# Fitting a minibinder to the strands of FabZ

A lone methionine lies among leucines and valines on a group of β-strands, with several arginines nearby. This site belongs to our target, the 3-hydroxyacyl-[acyl-carrier-protein] dehydratase FabZ from an unclassified Devosia, and the binder is an 82-residue miniprotein. All structures and binding outcomes here are computed predictions, and none has been measured.

Target sequence: MAELSAMEINELLSVLPHRFPMLMLDRIIEIDGDDSAIGVKCITINEPWAQGHFPGQPIFPGVLIIEAIAQTAGAIAMRGADDTANSMLLLGVDQAKFRSPALPGDVLHFHVTKEQRRRQVGRYRGIAKVGERVVAEALITAMFVPS

Starting binder: GDIRIDVDADRNEAAVAFRDRKTGEWFEFIAVFERVGDRVRPIAIFLPGGASEIIDKLLNDEDFYEIFFRALEEAQEAYARN

Folding the sequences together gives this model.
Amino acid sequence: MAELSAMEINELLSVLPHRFPMLMLDRIIEIDGDDSAIGVKCITINEPWAQGHFPGQPIFPGVLIIEAIAQTAGAIAMRGADDTANSMLLLGVDQAKFRSPALPGDVLHFHVTKEQRRRQVGRYRGIAKVGERVVAEALITAMFVPS
Amino acid sequence: GDIRIDVDADRNEAAVAFRDRKTGEWFEFIAVFERVGDRVRPIAIFLPGGASEIIDKLLNDEDFYEIFFRALEEAQEAYARN
């Protein structure tokens, strides 16, 4: 009986350098090596962005969804014992689409799949969902370098 | 040669140009560095022009990958000397 692994918050903090208020993940689930995973973020009214985006009408910023996709990719890329890379540098974002809003009370799932990897450079596709509803998608490219 | 580096120590940057030997075409990037104790590391890479082509070549062309990372290493060494 094979089960995909997960990273709970304490392990996630050991893998990623990001901290509040820039850490965009609560946990990662359904990790299949460095090939795919699902990042999870509970959206709450108490987060720093909610006061300004937008006053009186909080909507989770689309650009922070892109960041969450990148952090999910980074976590599975840097978790492996075979990589010496310690930092992730974002090189580009392509084909980003913002299809529906994510609001306080929603749970975002960032479905991330590795499309290409050549040594220290990786390209990842992310699809952000609330339940079955697609919120956003993008293709990101990152470079992994020693810290 | 095939790599040109211009360090701006006040901005912690290096402007890097390198040549793809297969095509003779020049590419460029900007690396930003941080000093942590005795060592230097890159903390950001910017691709001011041709970003899609550079990314595609990094993923699909081994010789391009090698000269890009050699240029980054040389830029880091040049920055460290300042």

At the start, the binder's strand 4 lies against target L91, M143, V145 and S147. Its helix 1 reaches from target L91 and T141 to Q116, V121 and R123, while helix 2 meets R118 through V121 and the methionine, M143.

Each round makes substitutions in the reference, the best design so far, and they carry forward only if the prediction improves. Substitutions always refer to the binder.

## Helix 1 and its neighbors

Round 1. Problem: Where does the I55R variant land relative to the reference?

Solution: Above it in predicted binding, so it becomes the reference. Binder I55 rests against target L91 and T141. Arginine keeps those contacts, adds target G92 and forms a salt bridge with D94, while binder Y65 gains contact with target V121. The long side chain probably supplies both packing and charge pairing, enough to offset the nearby positive charge of target R123.

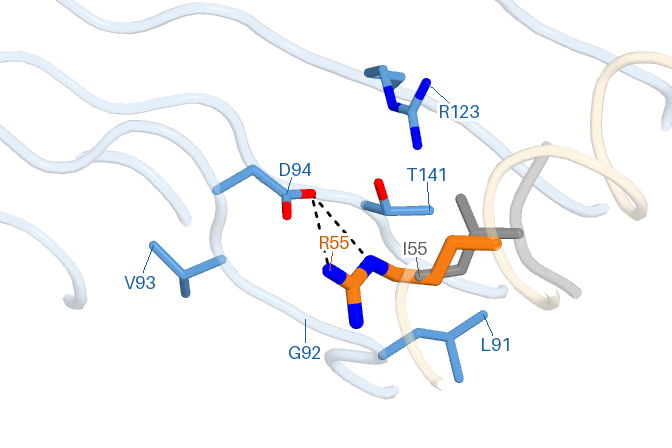
I55R beside target L91, G92, D94, R123 and T141, with the old side chain gray, the new one orange and target residues blue. Here and below, any dashes link polar atoms that lie close in one sampled model; the discussion ignores those that don't recur across predictions.

Round 2. Problem: True or false: L59F/E62D/L72I would favor binding.

Solution: False; it is predicted to disfavor binding. Compared with leucine, binder F59 gains target T141 but loses R117. The shorter D62 keeps the salt bridge to target R118 and loses the one to R119, while I72 still meets target M143. Binder L58 gains a backbone hydrogen bond to target R118, but binder N60 and Y65 let go of target Q116 and V121, respectively. Extra bulk or shorter reach could be responsible, though neither is tested alone.

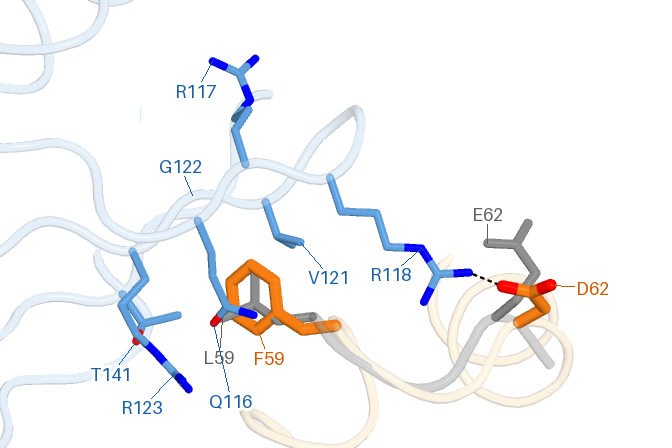
L59F and E62D with target Q116, R117, R118, V121, R123 and T141.

## Strand 4 and the surrounding scaffold

Round 3. Problem: Would you keep the I45A variant or drop it?

Solution: Drop it; predicted binding suffers. Binder I45 nestles against target L91 and M143, which alanine only grazes. Binder F68 picks up contact with M143, but this apparently cannot replace the missing hydrophobic bulk.

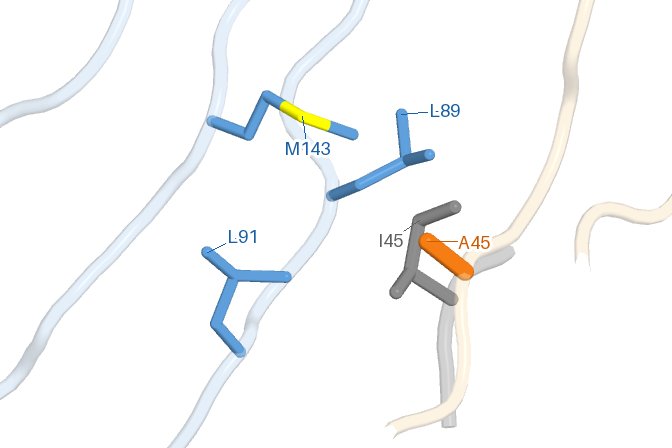
I45A with target L89, L91 and M143.

Round 4. Problem: Could you tell me whether D10A is likely to hurt the interaction?

Solution: No, the predicted interaction stays about the same. Neither residue in this binder loop holds a contact with the target, and the reference keeps D10.

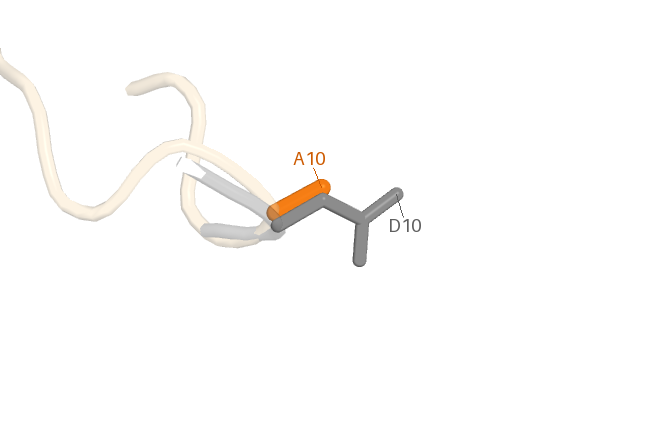
D10A, with no target residue close enough to draw.

Round 5. Problem: How does F27H/E73A/R81A affect recognition of the target?

Solution: Modelled recognition looks essentially the same. These positions on binder strand 3 and helix 2 make no lasting target contact before or after, and the substitutions are left behind.

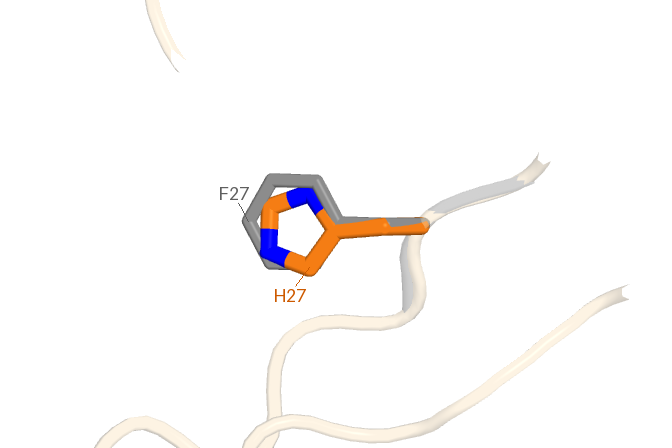
F27H, with no target residue in range.

Round 6. Problem: What's the verdict on R41I/A78E/N82S?

Solution: Neutral, with predicted binding about unchanged. Binder R41 hydrogen-bonds to target S87 and S147. Isoleucine gives up those bonds but still leans on S147, while binder positions 78 and 82 stay out of the interface.

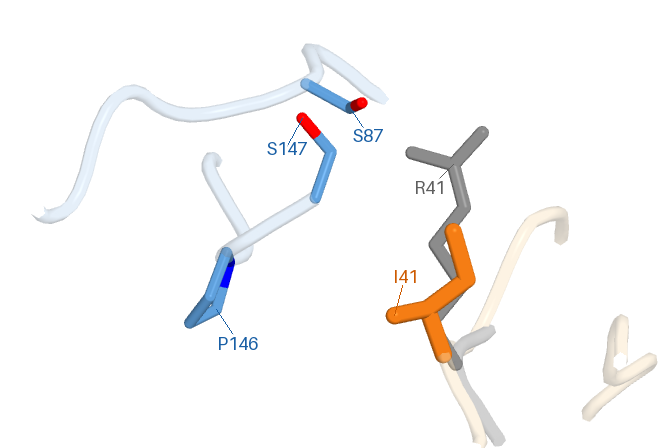
R41I with target S87, P146 and S147.

## Across the contact face

Round 7. Problem: Where does R55K/L59K/E62I land relative to the reference?

Solution: Far below it in the prediction. The binder cannot be placed reliably, so there are no new contacts to read. In the reference, binder R55 pairs with target D94, binder L59 lies against the target's Q116 to R123 stretch, and binder E62 pairs with target R118 and R119. Adding a positive charge and removing a negative one beside those arginines plausibly causes repulsion, but no single substitution can be blamed.

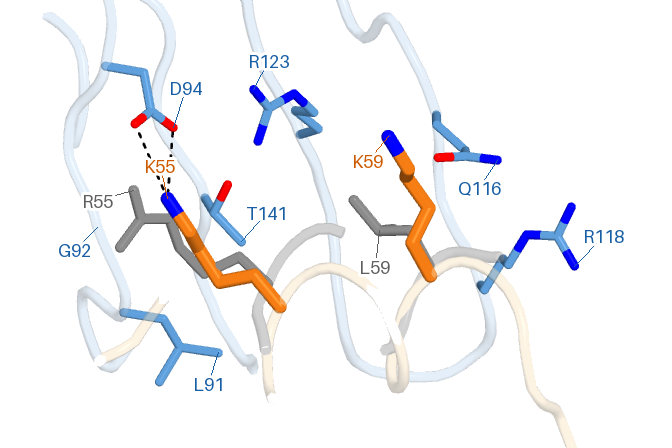
R55K and L59K with target L91, D94, Q116, R118, R123 and T141.

Round 8. Problem: True or false: R41I alone would favor binding.

Solution: False; binding is expected to be unaffected. Again the hydrogen bonds to target S87 and S147 go while contact with S147 remains. Those bonds seem to add little, perhaps because water can satisfy the serines just as well.

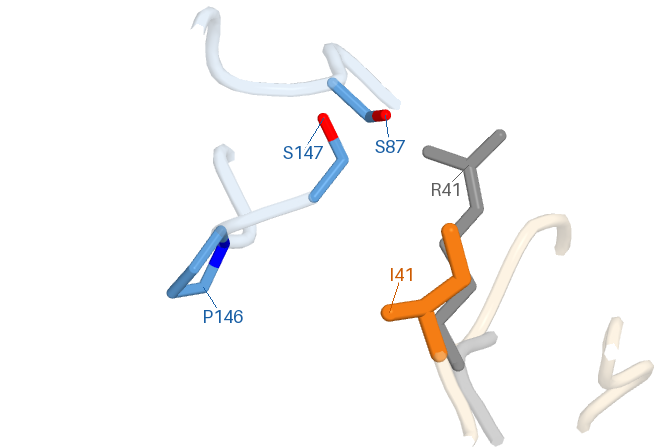
R41I near target S87, P146 and S147.

Round 9. Problem: Would you keep I45K or drop it?

Solution: Drop it; predicted binding suffers badly. Lysine still reaches target M143 but loses L91, and binder Y65 slips off target V121. Together with I45A, this suggests that the patch needs nonpolar bulk, and that placing a charge there costs more than leaving a gap.

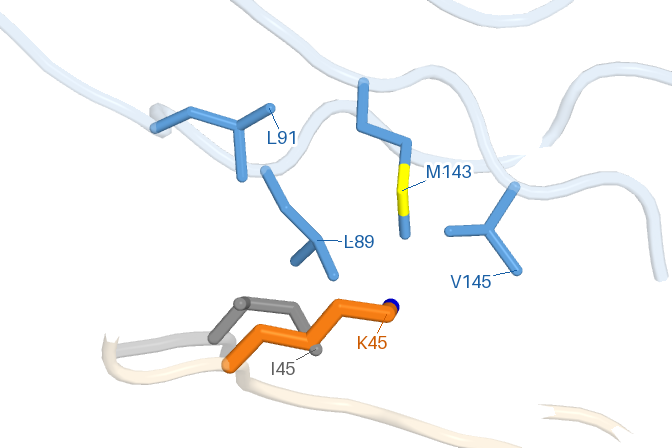
I45K with target L89, L91, M143 and V145.

## The scaffold and helix 1

Round 10. Problem: Is Y79F likely to hurt the interaction?

Solution: No, the computed interaction hardly moves. This position on binder helix 2 has no stable target contact with or without its hydroxyl, and tyrosine stays.

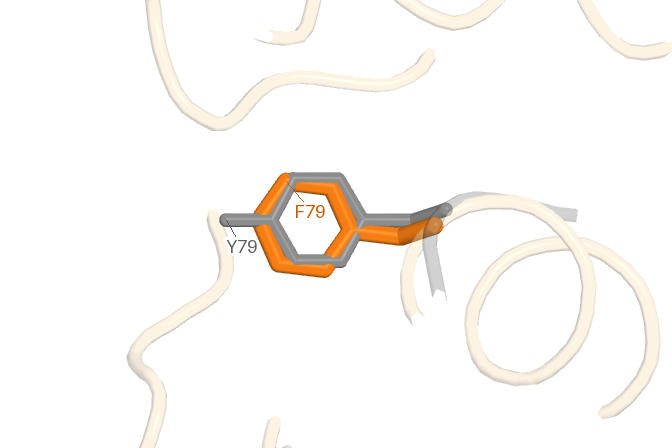
Y79F, with no target residue near enough to show.

Round 11. Problem: What does I5V/F33L/F46Q do to recognition of the target?

Solution: Predicted recognition improves, and this variant becomes the reference. None of these strand positions engages the target before or after, although binder P42 gains contact with target L89. The binder's sheet may settle differently, but the contacts do not reveal which substitution matters.

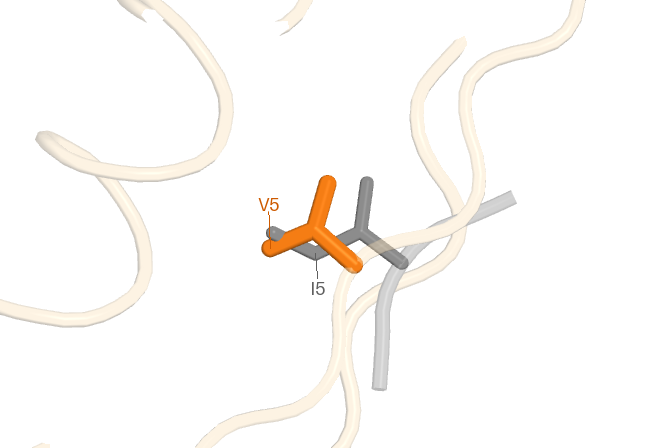
I5V, with no target residue within drawing distance.

Round 12. Problem: What's the verdict on Q46F/R55Q/A78E?

Solution: Unfavorable, with weaker predicted binding. Binder Q55 still touches target L91 and T141 and hydrogen-bonds to T141, but loses G92 and the D94 salt bridge. Binder positions 46 and 78 remain out of contact. The lost charge pair is a likely cause, though Q46F also undoes part of the previous round.

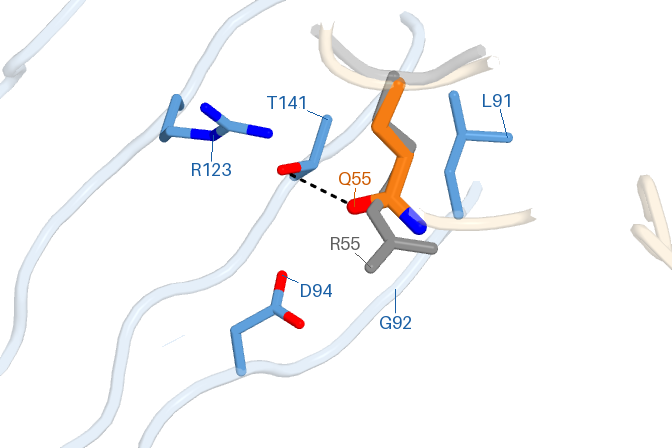
R55Q with target L91, G92, D94, R123 and T141.

## The binder's loops

Round 13. Problem: Where does D2G land relative to the reference?

Solution: On par in predicted binding. Neither aspartate nor glycine engages the target from this spot near the binder's N-terminus, so the reference stands.

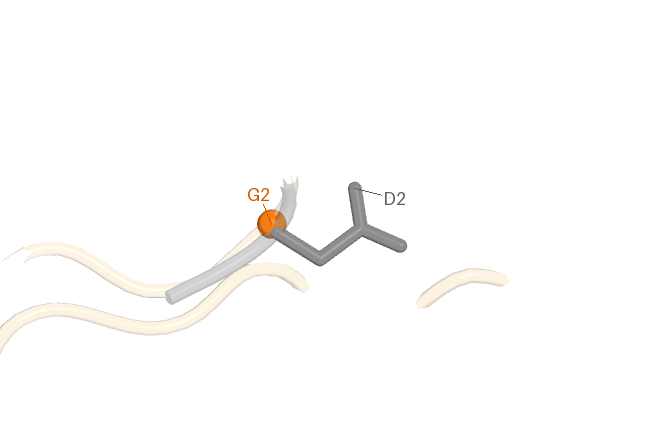
D2G, with no target residue close enough to appear.

Round 14. Problem: True or false: G50R would favor binding.

Solution: True, according to the prediction, and G50R joins the reference. Like the glycine, binder R50 has no persistent target contact, but binder R55 gains a hydrogen bond to the backbone of target L91. The effect may be indirect, since replacing a flexible glycine could steady the loop leading into helix 1.

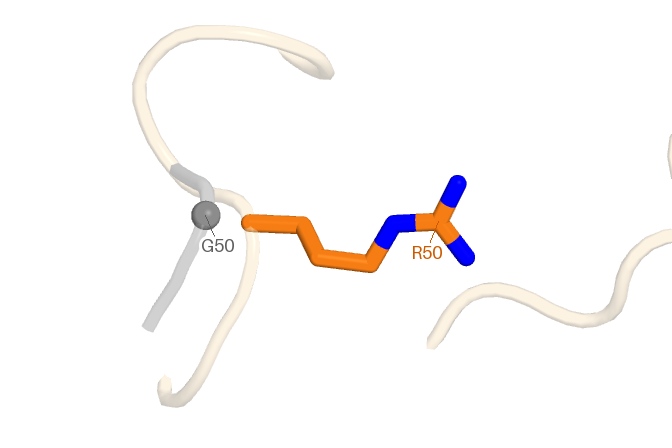
G50R, with no target residue near enough to draw.

## The polar edges of the interface

Round 15. Problem: Would you keep N60T or drop it?

Solution: Either way; predicted binding barely shifts, and N60 stays. Threonine loses the asparagine's hydrogen bond to target Q116 and only brushes Q116 and R118. The bond from binder R55 to the target L91 backbone also goes, so neither bond looks essential.

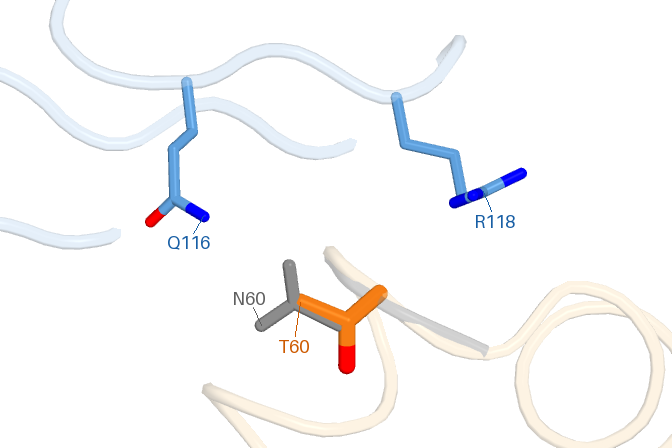
N60T with target Q116 and R118.

Round 16. Problem: Could you tell me whether A44V/N60L/E66Q is likely to hurt the interaction?

Solution: Yes, it is predicted to hurt. Binder position 44 only grazes target L89 with either side chain. L60 cannot make the hydrogen bond to target Q116, and Q66 loses the salt bridge to target R119. Since N60T sheds the same hydrogen bond harmlessly, the salt bridge is the stronger suspect, though E66Q is not tested alone.

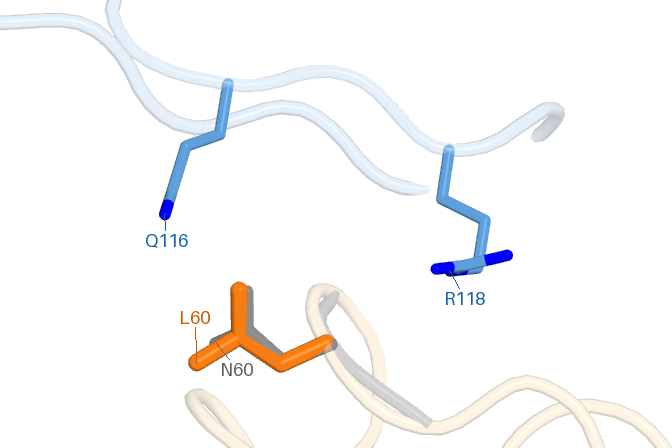
N60L with target Q116 and R118.

Round 17. Problem: How does S52K affect recognition of the target?

Solution: Computed recognition looks much the same, so the serine stays. It has no regular target contact, and lysine merely skims target D94 without forming a salt bridge. Binder R55 again loses its bond to the target L91 backbone at no evident cost.

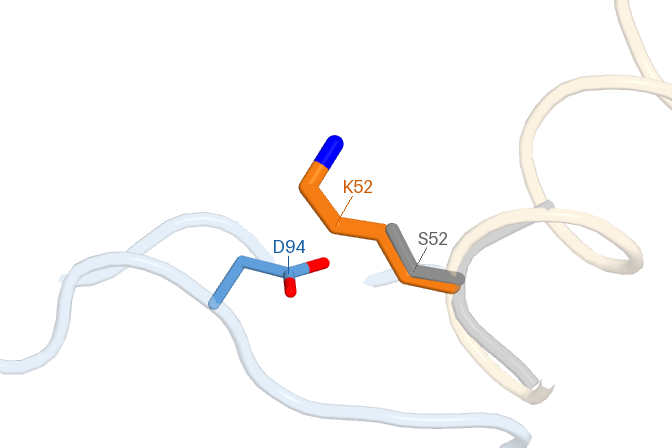
S52K with target D94.

Round 18. Problem: What's the verdict on A9P/N60D/R81A?

Solution: Neutral; expected binding is about unchanged. Binder D60 preserves the hydrogen bond to target Q116, as an aspartate readily can, and binder positions 9 and 81 remain outside the interface.

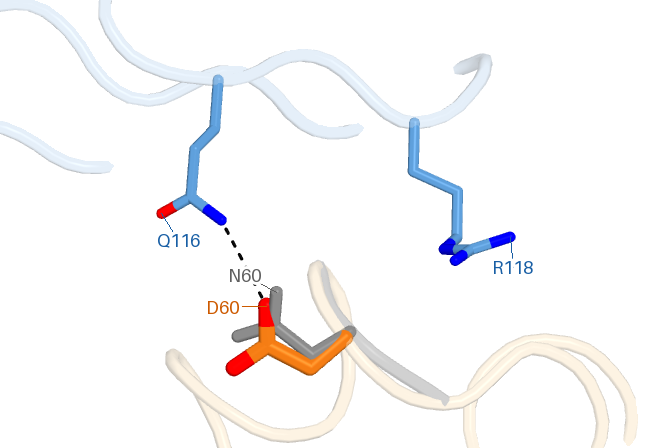
N60D with target Q116 and R118.

Round 19. Problem: Where does E34R/R41I/S52K land relative to the reference?

Solution: On par in the prediction, so the reference holds. Binder position 34 reverses its charge without engaging the target, I41 rests on target S147 as arginine does, and K52 makes only glancing contact with target D94. The bond from binder R55 to the target L91 backbone drops out, as it does with S52K alone.

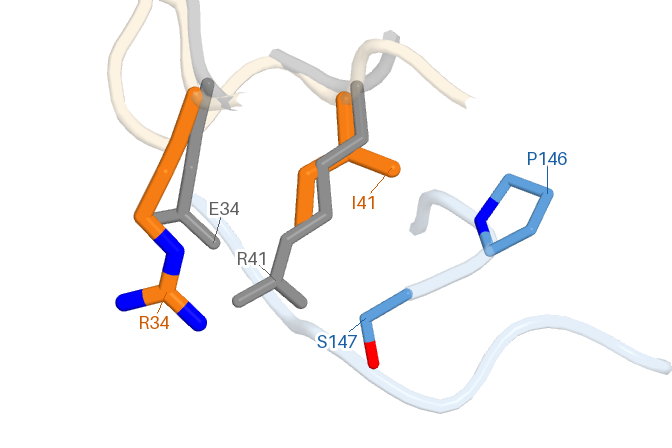
R41I and E34R with target P146 and S147.

## The whole interface

The best design comes from round 14 and carries I5V/F33L/F46Q/G50R/I55R. Its predicted binding is far better than the starting binder's, and its interface is modelled with confidence.

Final binder: GDIRVDVDADRNEAAVAFRDRKTGEWFEFIAVLERVGDRVRPIAIQLPGRASEIRDKLLNDEDFYEIFFRALEEAQEAYARN

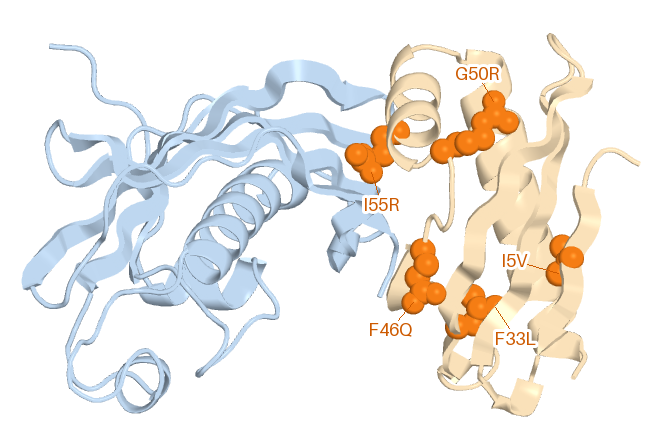
The final complex, with the target pale blue, the binder pale orange and side chains that differ from the start as orange spheres.

## What FabZ wants from a binder

The predictions favor a hydrophobic center. Binder I45 covers target L91 and M143, with binder P42, L58, L59, Y65, F69 and L72 extending the packing across target L89, V121, M143 and V145. Position 45 gives the clearest lesson: isoleucine does better than alanine and far better than lysine.

Around that center, they favor long side chains of complementary charge. Arginine at binder position 55 packs against target L91 and T141 while reaching D94. Binder E62 and E66 pair with the target's R118 and R119 region, and binder D56 pairs with target R123. The evidence for the glutamates and for L59 comes only from combined substitutions, and D56 is never varied.

The hydrogen bonds from binder positions 41 and 60 appear dispensable. Most substitutions outside the interface are neutral, yet G50R and the I5V/F33L/F46Q set are worth keeping, for reasons the contacts do not settle.

For predicted binding, avoid shrinking position 45 or putting lysine there. Be wary, too, of combinations that replace R55, put an aromatic ring or a positive charge at position 59, or shorten or neutralize the glutamates facing the target's arginines.